# A nanobody against a phosphopantetheine-binding protein

Our target is a phosphopantetheine-binding protein from Actinomycetes.

Target sequence: MNAPPSTSEDRQLTVDALRRAVPGLVPEDLDDLADADPLRERLELDSLDFLAFAETLAATARVRIDETDYPDLATLGSCVAFLHRRRASTP

Starting nanobody, numbered sequentially along the chain: QVQLQESGGGLVQAGGSLRLSCAASGNIFSFGAMGWYRQAPGKEREFVAGILGSITMYADSVKGRFTISRDNAKNTVYLQMNSLKPEDTAVYYCAAIDLKRQSRYWGQGTQVTVSS

In silico complex, binder last:
Amino acid sequence: MNAPPSTSEDRQLTVDALRRAVPGLVPEDLDDLADADPLRERLELDSLDFLAFAETLAATARVRIDETDYPDLATLGSCVAFLHRRRASTP
Amino acid sequence: QVQLQESGGGLVQAGGSLRLSCAASGNIFSFGAMGWYRQAPGKEREFVAGILGSITMYADSVKGRFTISRDNAKNTVYLQMNSLKPEDTAVYYCAAIDLKRQSRYWGQGTQVTVSS
Repeated sequence: MNAPPSTSEDRQLTVDALRRAVPGLVPEDLDDLADADPLRERLELDSLDFLAFAETLAATARVRIDETDYPDLATLGSCVAFLHRRRASTP
Repeated sequence: QVQLQESGGGLVQAGGSLRLSCAASGNIFSFGAMGWYRQAPGKEREFVAGILGSITMYADSVKGRFTISRDNAKNTVYLQMNSLKPEDTAVYYCAAIDLKRQSRYWGQGTQVTVSS
């Protein structure tokens, strides 16, 4: 087994999931994104955009995401923390 | 091109049920997100329910009353609406996100009217 994933890997997974799942995002939207920015408001995601993002993130990071986890996916920083917990504790 | 066609709307008494269908024509892959929005007169369009794979999401105002489901063989998504209230009166729109093409599609809408 490899070492636990790094936070930079978790960040890349989150940004990639946003780019893949949300139609109309341009690189500038993602480049200017600060860790504390509220993703849904900052990127103007509606609920279907968010669902697509969450499922894309779950698939690519190989973690389970339920509706009860969605409050943890509010910012780029919280997504990284969420992934760190879920990928570090998963066998 | 993807086209979405809603059906199943109509007039129903409060407390009643309706089932909306949204059939997708064209190549929407089974891993695409699909869902329902609604717009009442004088109000902004609001999210109702969405589904992607086995993952579902609901607006708080419809939880416990509405159920979204999907039949991948028919490329169709359903919205089962139970315990309908006059506040549910709106035009209901189907929406889909095609993850491969990174594009979003809308249906033309179907009217749901709930009389008291």

All the structures and outcomes here are model predictions, and none comes from an experiment.

## Along CDR2 and CDR3

We begin with p.Met57Gln, in the binder's CDR2, where methionine rests against the target's Ser47 and Tyr70. Following this mutation, predicted binding is essentially unaltered. Glutamine keeps the contact with Tyr70 and gives up Ser47, so a polar side chain of similar length seems an adequate substitute. The starting sequence remains the parent, our best design so far and the one each mutation is made on.

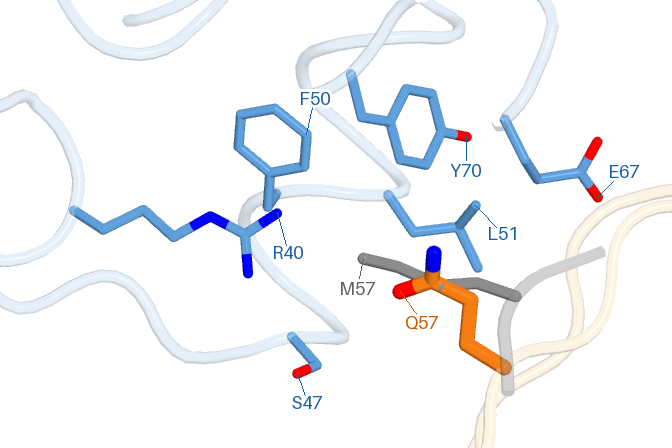
Here is p.Met57Gln near the target's Ser47 and Tyr70, with the old side chain gray, the new one orange and target residues blue. Each close-up shows one of several predicted models, with close polar atoms joined by dashes; the text goes by what most predictions agree on, which may be fewer bonds.

Now to CDR3 and p.Lys100Ile. The binder's lysine has no steady contact with the target. The sequence containing isoleucine is predicted to bind about as tightly as the parent. Isoleucine finds no steady partner either, which is probably why trading a charge for a hydrophobic group matters so little. Lysine stays.

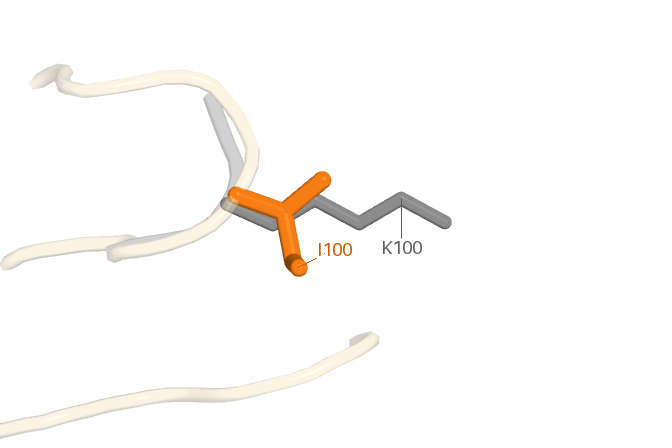
This is p.Lys100Ile, with no target residue close enough to draw.

Also in CDR3 is p.Arg104Tyr, replacing an arginine that forms salt bridges with the target's Asp46 and Asp49. The predicted change in binding? Practically none. Tyrosine lies against the target's Pro23 and Asp49 and hydrogen-bonds to Asp49. These contacts may make up for the salt bridges, or the bridges may have contributed little. We keep arginine.

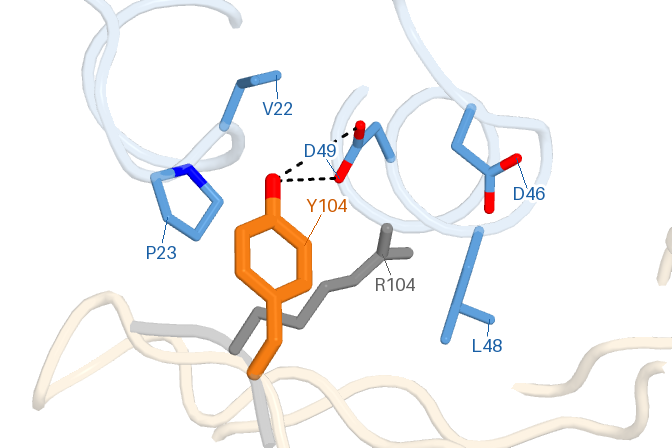
We see p.Arg104Tyr beside the target's Pro23, Asp46 and Asp49.

Back in CDR2, we have p.Ile55Leu, where isoleucine touches the target's Leu51. Under this mutation, predicted binding is improved. Leucine retains Leu51 and also reaches the target's Ala54, Glu55 and Asp66, while the binder's Thr56 gains a backbone hydrogen bond to the target's Tyr70. These side chains are isomers, so the likely explanation is shape: branching farther from the backbone seems to fit this surface better. This design becomes the parent.

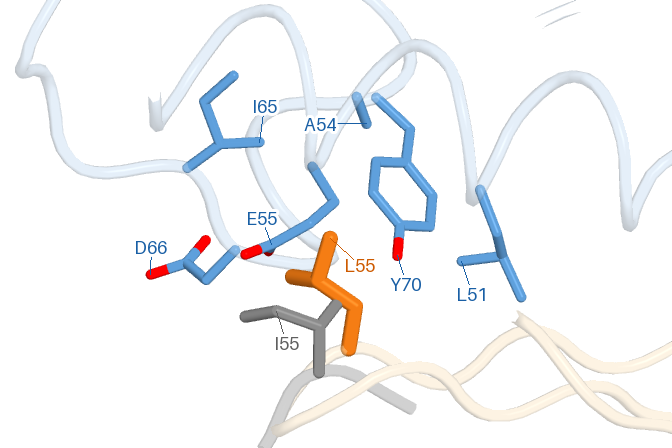
Here p.Ile55Leu appears among the target's Leu51, Ala54, Glu55, Asp66 and Tyr70.

At the same position, p.Leu55Phe replaces the leucine that meets the target's Leu51, Ala54, Glu55 and Asp66. Assuming the binder acquires it, the complex is expected to be less stable. Phenylalanine keeps much of that footprint, exchanging Asp66 for the target's Ile65. The contacts alone don't explain the loss, though a rigid, flat ring may fit less comfortably. Leucine stays.

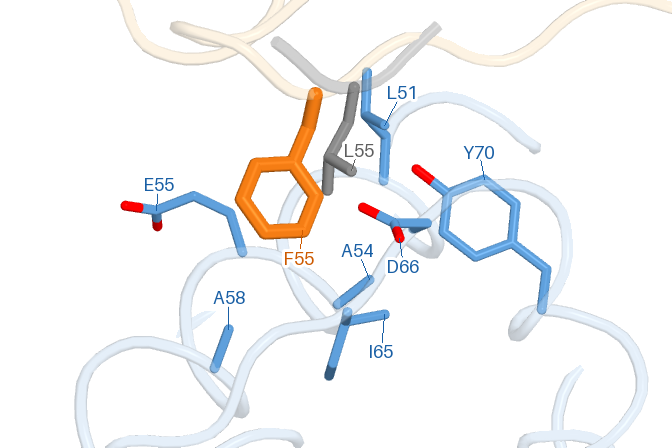
This is p.Leu55Phe with the target's Leu51, Ala54, Glu55, Ile65 and Asp66.

In CDR3, p.Leu99Met changes a leucine that leans on the target's Ala21. Applied to this binder, it is predicted to be neutral. Methionine contacts the target's Ala52 instead, and the binder's Gln102 picks up the target's Pro23. One small hydrophobic contact appears to be worth about as much as another, and the parent stands.

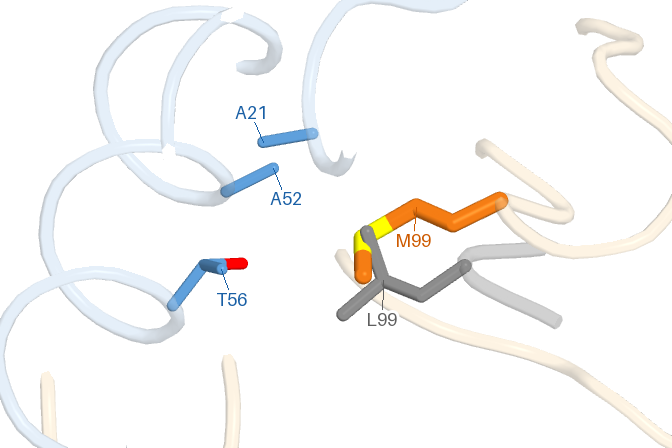
We see p.Leu99Met near the target's Ala21 and Ala52.

## Facing the helix around the target's Leu48 and Leu51

Next comes p.Gly50Leu, in CDR2. The binder's glycine only grazes the target's Leu48 and Leu51. Following this mutation, predicted binding is sharply reduced. The model can no longer place the binder with confidence, so we have no new contacts to read. A leucine next to leucines sounds compatible, but glycine probably leaves room that the target's helix needs. We keep glycine.

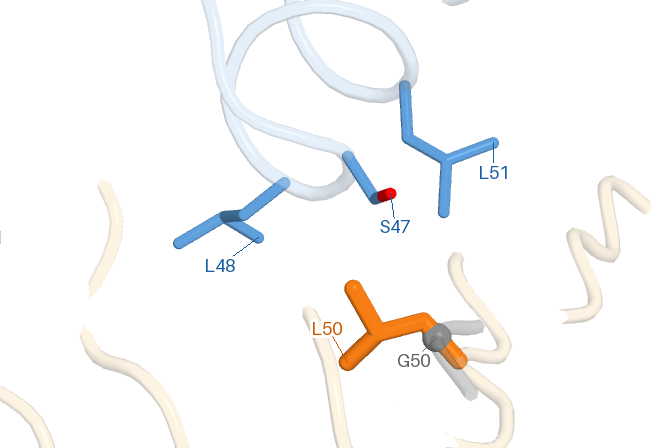
Here is p.Gly50Leu with the target's Ser47, Leu48 and Leu51.

With p.Leu55Trp, we return to the binder leucine lying against the target's Leu51, Ala54, Glu55 and Asp66. The tryptophan design is predicted to bind more loosely. Its ring spreads over the target's Leu51, Ala54, Glu55, Ala58, Ile65 and Tyr70, but the backbone hydrogen bond from the binder's Thr56 to Tyr70 disappears. Notice that touching more does not guarantee a better fit. As with phenylalanine, the ring may be too bulky, and leucine stays.

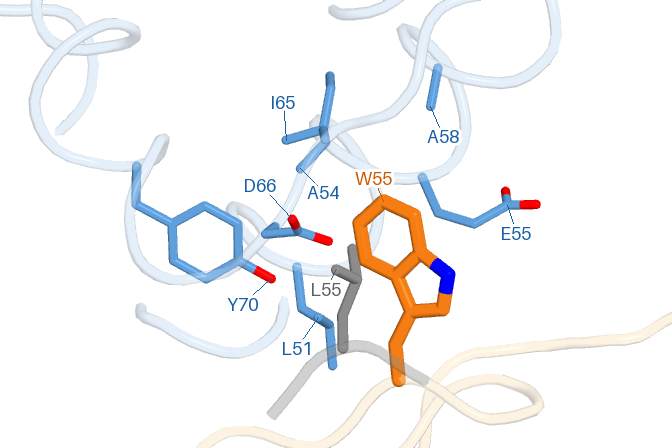
This is p.Leu55Trp among the target's Leu51, Ala54, Glu55, Ala58, Ile65 and Tyr70.

Over in CDR1, p.Ala33Phe replaces an alanine that sits against the target's Leu48. The predicted change in binding is a large decrease. No reliable arrangement of the complex emerges. Alanine makes its contact with just a methyl group, so the surfaces are presumably too close here to admit a ring. The parent keeps alanine.

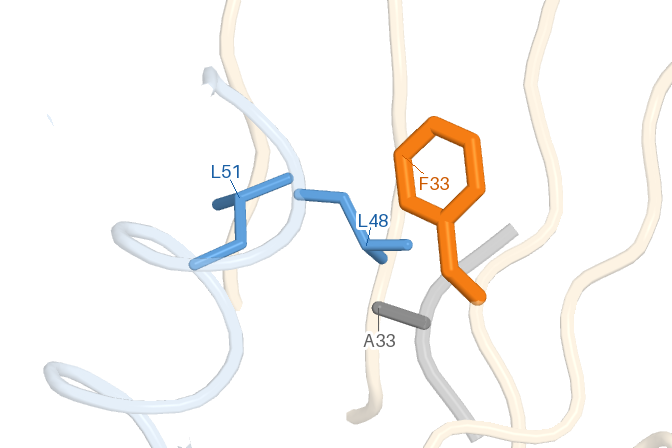
We see p.Ala33Phe beside the target's Leu48 and Leu51.

Now consider p.Leu52Ala, in CDR2, where leucine contacts the target's Leu51 and Glu55. Under this mutation, predicted binding is greatly improved. Alanine still touches both residues, and new contacts appear elsewhere: the binder's Leu55 reaches the target's Ile65, and the binder's Ile97 reaches the target's Ala52. A plausible reading is that leucine was propping the surfaces apart, and trimming it lets its neighbors settle in. This design is our new parent, carrying p.Ile55Leu and p.Leu52Ala.

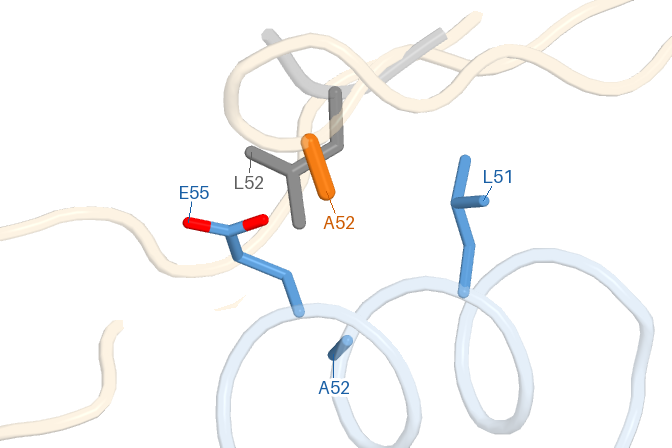
Here is p.Leu52Ala facing the target's Leu51, Ala52 and Glu55.

On that parent comes p.Leu55Asp. The binder's leucine now touches the target's Ala54, Glu55, Ile65, Asp66 and Tyr70. Assuming it becomes aspartate, the complex is expected to be far less stable. Aspartate merely brushes the target's Leu51, Ile65 and Tyr70, and the binder's Thr56 loses its backbone hydrogen bond. A new contact between the binder's Phe47 and the target's Leu48 does not compensate. The likely trouble is lost hydrophobic packing, plus a negative charge near the target's Glu55 and Asp66. We keep leucine.

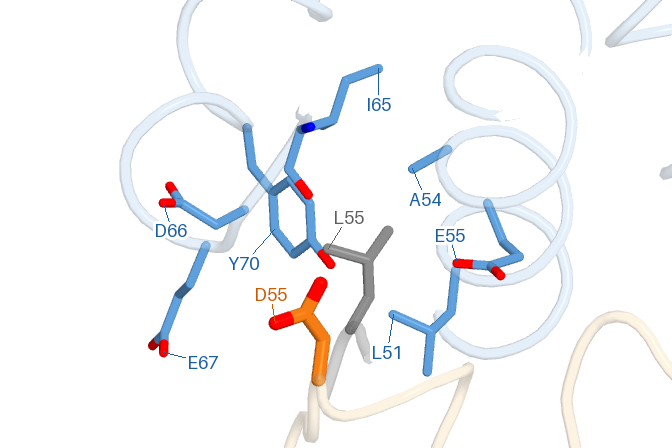
This is p.Leu55Asp among the target's Leu51, Ala54, Glu55, Ile65, Asp66 and Tyr70.

## Between the target's Pro23 and its helical face

In CDR3, p.Ser103Ile changes a serine that only skims the target's Pro23. Applied to this binder, it is predicted to be neutral for binding. Isoleucine also just skims the proline, so its extra hydrophobic surface apparently finds little to cover. Serine stays.

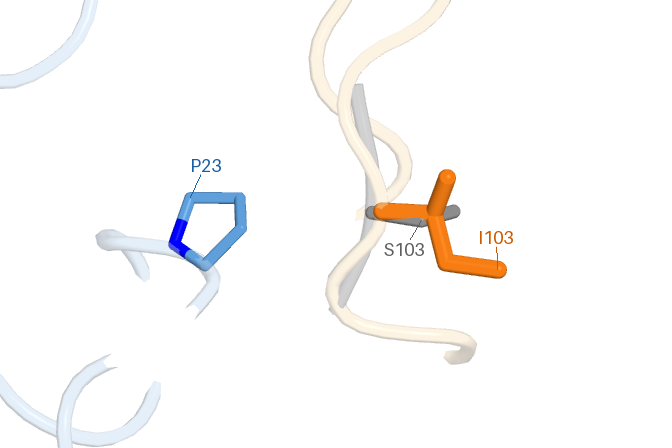
We see p.Ser103Ile near the target's Pro23.

Next is p.Ala52Tyr, at the binder alanine that meets the target's Leu51 and Glu55. Following this mutation, predicted binding is reduced. Tyrosine keeps both contacts and adds the target's Ala52, but look at its neighbors. Although the binder's Leu55 regains the target's Leu51, the binder's Met57 loses it, and the binder's Ile97 loses the target's Ala52. Alanine has outperformed both leucine and tyrosine, suggesting that bulk here disturbs the surrounding fit. We keep alanine.

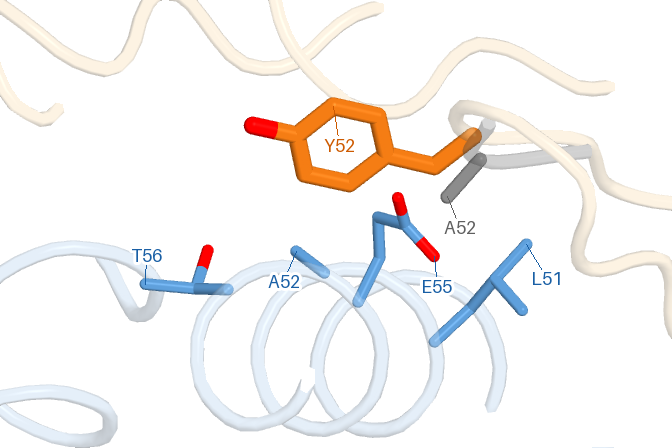
Here is p.Ala52Tyr against the target's Leu51, Ala52 and Glu55.

In CDR1, p.Gly35Asp replaces a glycine in glancing contact with the target's Leu48. The sequence containing aspartate is predicted to bind much more loosely. The model finds no placement it can trust. Aspartate would bring both volume and charge up against a hydrophobic side chain, and either could be responsible. Glycine stays.

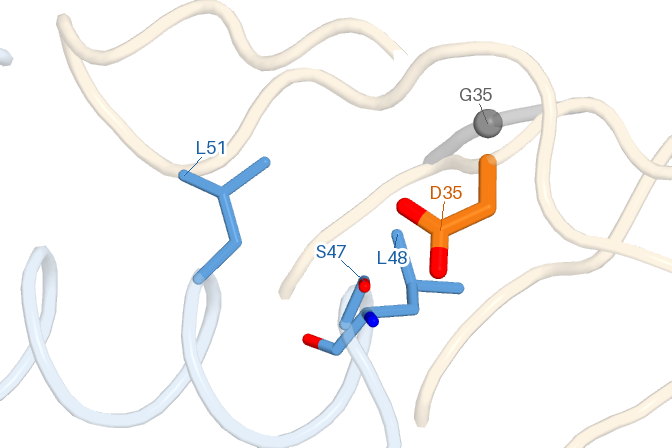
This is p.Gly35Asp, laid onto the parent's pose, with the target's Ser47, Leu48 and Leu51.

With p.Arg104Leu, we revisit the binder's salt bridges to the target's Asp46 and Asp49. The predicted change in binding is negligible. Leucine cannot form those bridges and makes only faint contact with the target's Pro23 and Leu48. Since both tyrosine and leucine are tolerated, the charge pairing probably adds little overall, perhaps because water competes for the charged groups. The parent retains arginine.

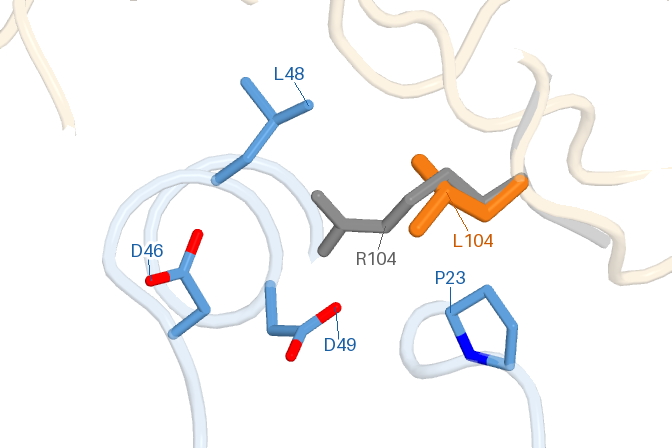
We see p.Arg104Leu near the target's Pro23, Asp46, Leu48 and Asp49.

## Around CDR2 and CDR1

Now take p.Ser54Arg, in CDR2, where serine lightly brushes the target's Glu55. Under this mutation, predicted binding is preserved at about the parent's level. Arginine forms a salt bridge with the target's Asp66, but it also comes close to the target's positively charged Arg64. Attraction and repulsion may roughly cancel, and we keep serine.

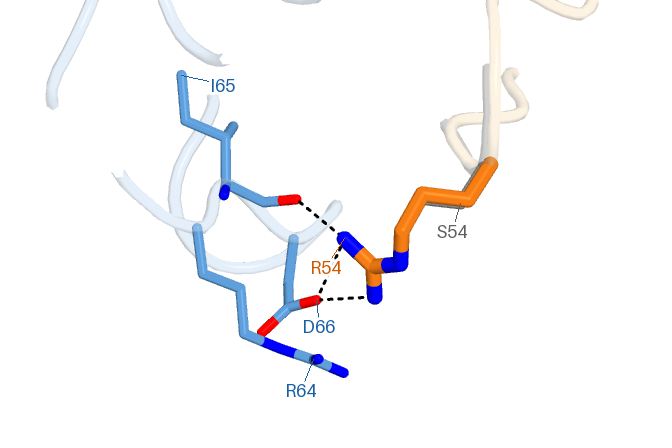
Here is p.Ser54Arg beside the target's Arg64, Ile65 and Asp66.

In CDR1, p.Ala33Asp replaces the alanine that now touches the target's Leu48 and Ala52. Assuming the binder acquires it, the complex is expected to be less stable. Aspartate keeps those contacts and even hydrogen-bonds to the backbone of the target's Ala52. However, it sits near the like charge of the target's Glu55, and the binder's Ile97 loses its contact with the target's Ala52. Together with phenylalanine, this suggests a site suited to something small and uncharged. Alanine stays.

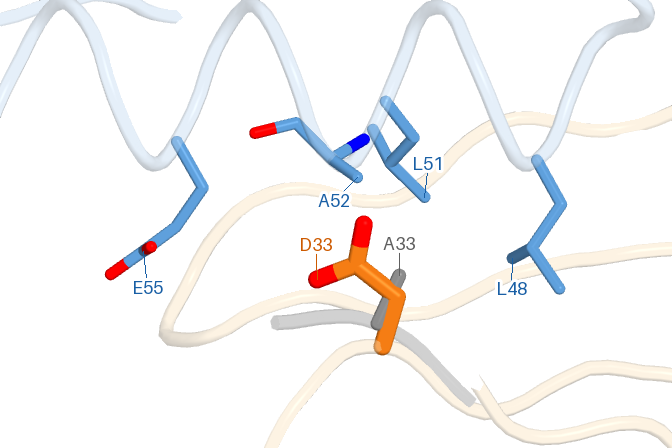
This is p.Ala33Asp among the target's Leu48, Leu51, Ala52 and Glu55.

Turning to CDR2, p.Ile51Thr changes a binder isoleucine that scarcely meets the target's Leu51. Applied to this binder, it is predicted to be neutral. The smaller, more polar threonine makes the same marginal contact, so this side chain probably contributes little to the interface. The parent is unchanged.

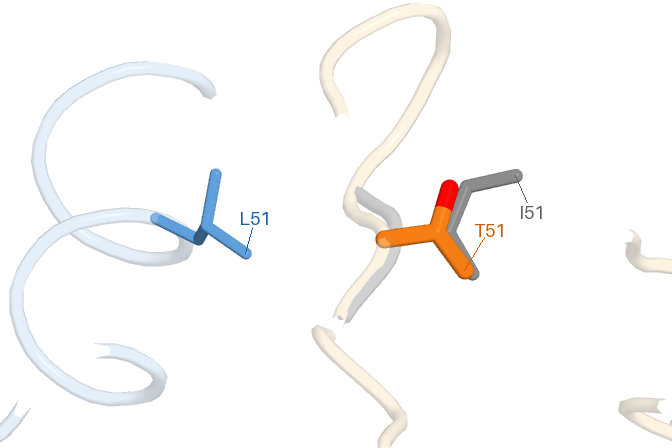
We see p.Ile51Thr near the target's Leu51.

At the same spot, p.Ile51Tyr puts a ring in place of the isoleucine that grazes the target's Leu51. Following this mutation, predicted binding is about the same. Tyrosine hardly touches Leu51 either. Tolerance of both smaller and larger residues suggests that this side chain points mostly away from the target. We keep isoleucine.

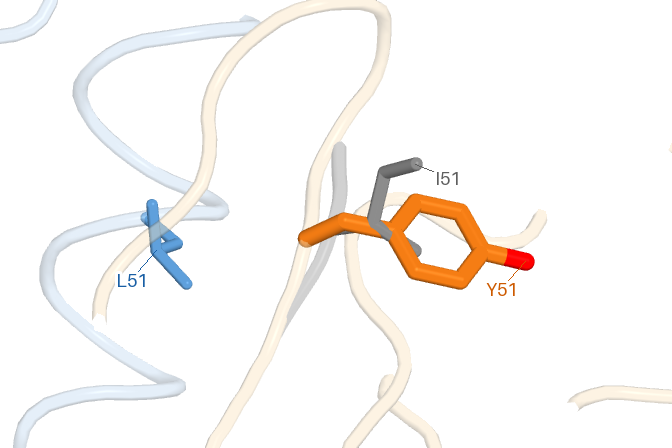
Here is p.Ile51Tyr near the target's Leu51.

## What this target wants

The best design overall carries p.Leu52Ala and p.Ile55Leu. It is predicted to bind far better than the starting nanobody, and its interface is modelled with confidence.

Its sequence is: QVQLQESGGGLVQAGGSLRLSCAASGNIFSFGAMGWYRQAPGKEREFVAGIAGSLTMYADSVKGRFTISRDNAKNTVYLQMNSLKPEDTAVYYCAAIDLKRQSRYWGQGTQVTVSS

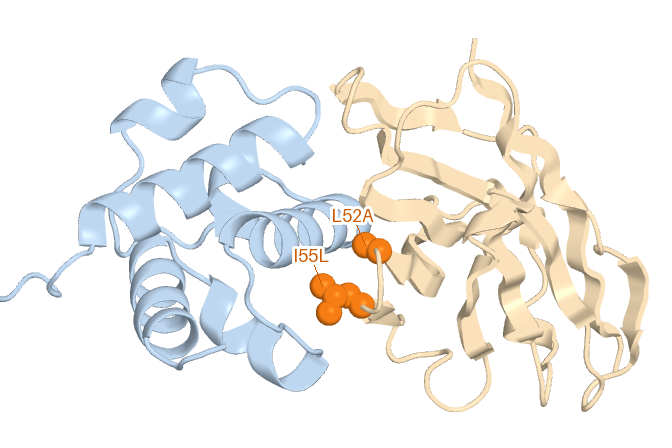
This is the whole final complex, with the target pale blue, the binder pale orange and the side chains that differ from the start as orange spheres.

So what do the predictions favor? First, room for the target's helical face around Leu48, Leu51 and Ala52. On the binder, that means alanine at positions 33 and 52 and glycine at 35 and 50. Every larger residue tried at these positions fares worse.

Second, they favor a medium-sized aliphatic side chain at binder position 55. Leucine does best, covering the target's Ala54, Glu55, Ile65, Asp66 and Tyr70, with the binder's Thr56 making a backbone hydrogen bond to Tyr70 alongside.

Other contacts complete the modelled interface. The binder's Tyr37 hydrogen-bonds to the target's Asp46 and touches Leu48, the binder's Phe47 meets the target's Ser47, and the binder's Ile97 lies against the target's Pro23, Leu48 and Ala52. The binder's Gln102 hydrogen-bonds to the backbone of the target's Arg19. These binder residues were never mutated, so their individual worth is untested. Binder positions 51, 54, 57, 99, 100, 103 and 104 tolerate the substitutions tried without a clear gain, even when a salt bridge is made or removed.

The predictions therefore favor a close fit built from small side chains and a well-placed leucine. They argue against bulk facing the target's helix, against aromatic rings at binder position 55, and against aspartate at binder positions 33, 35 and 55.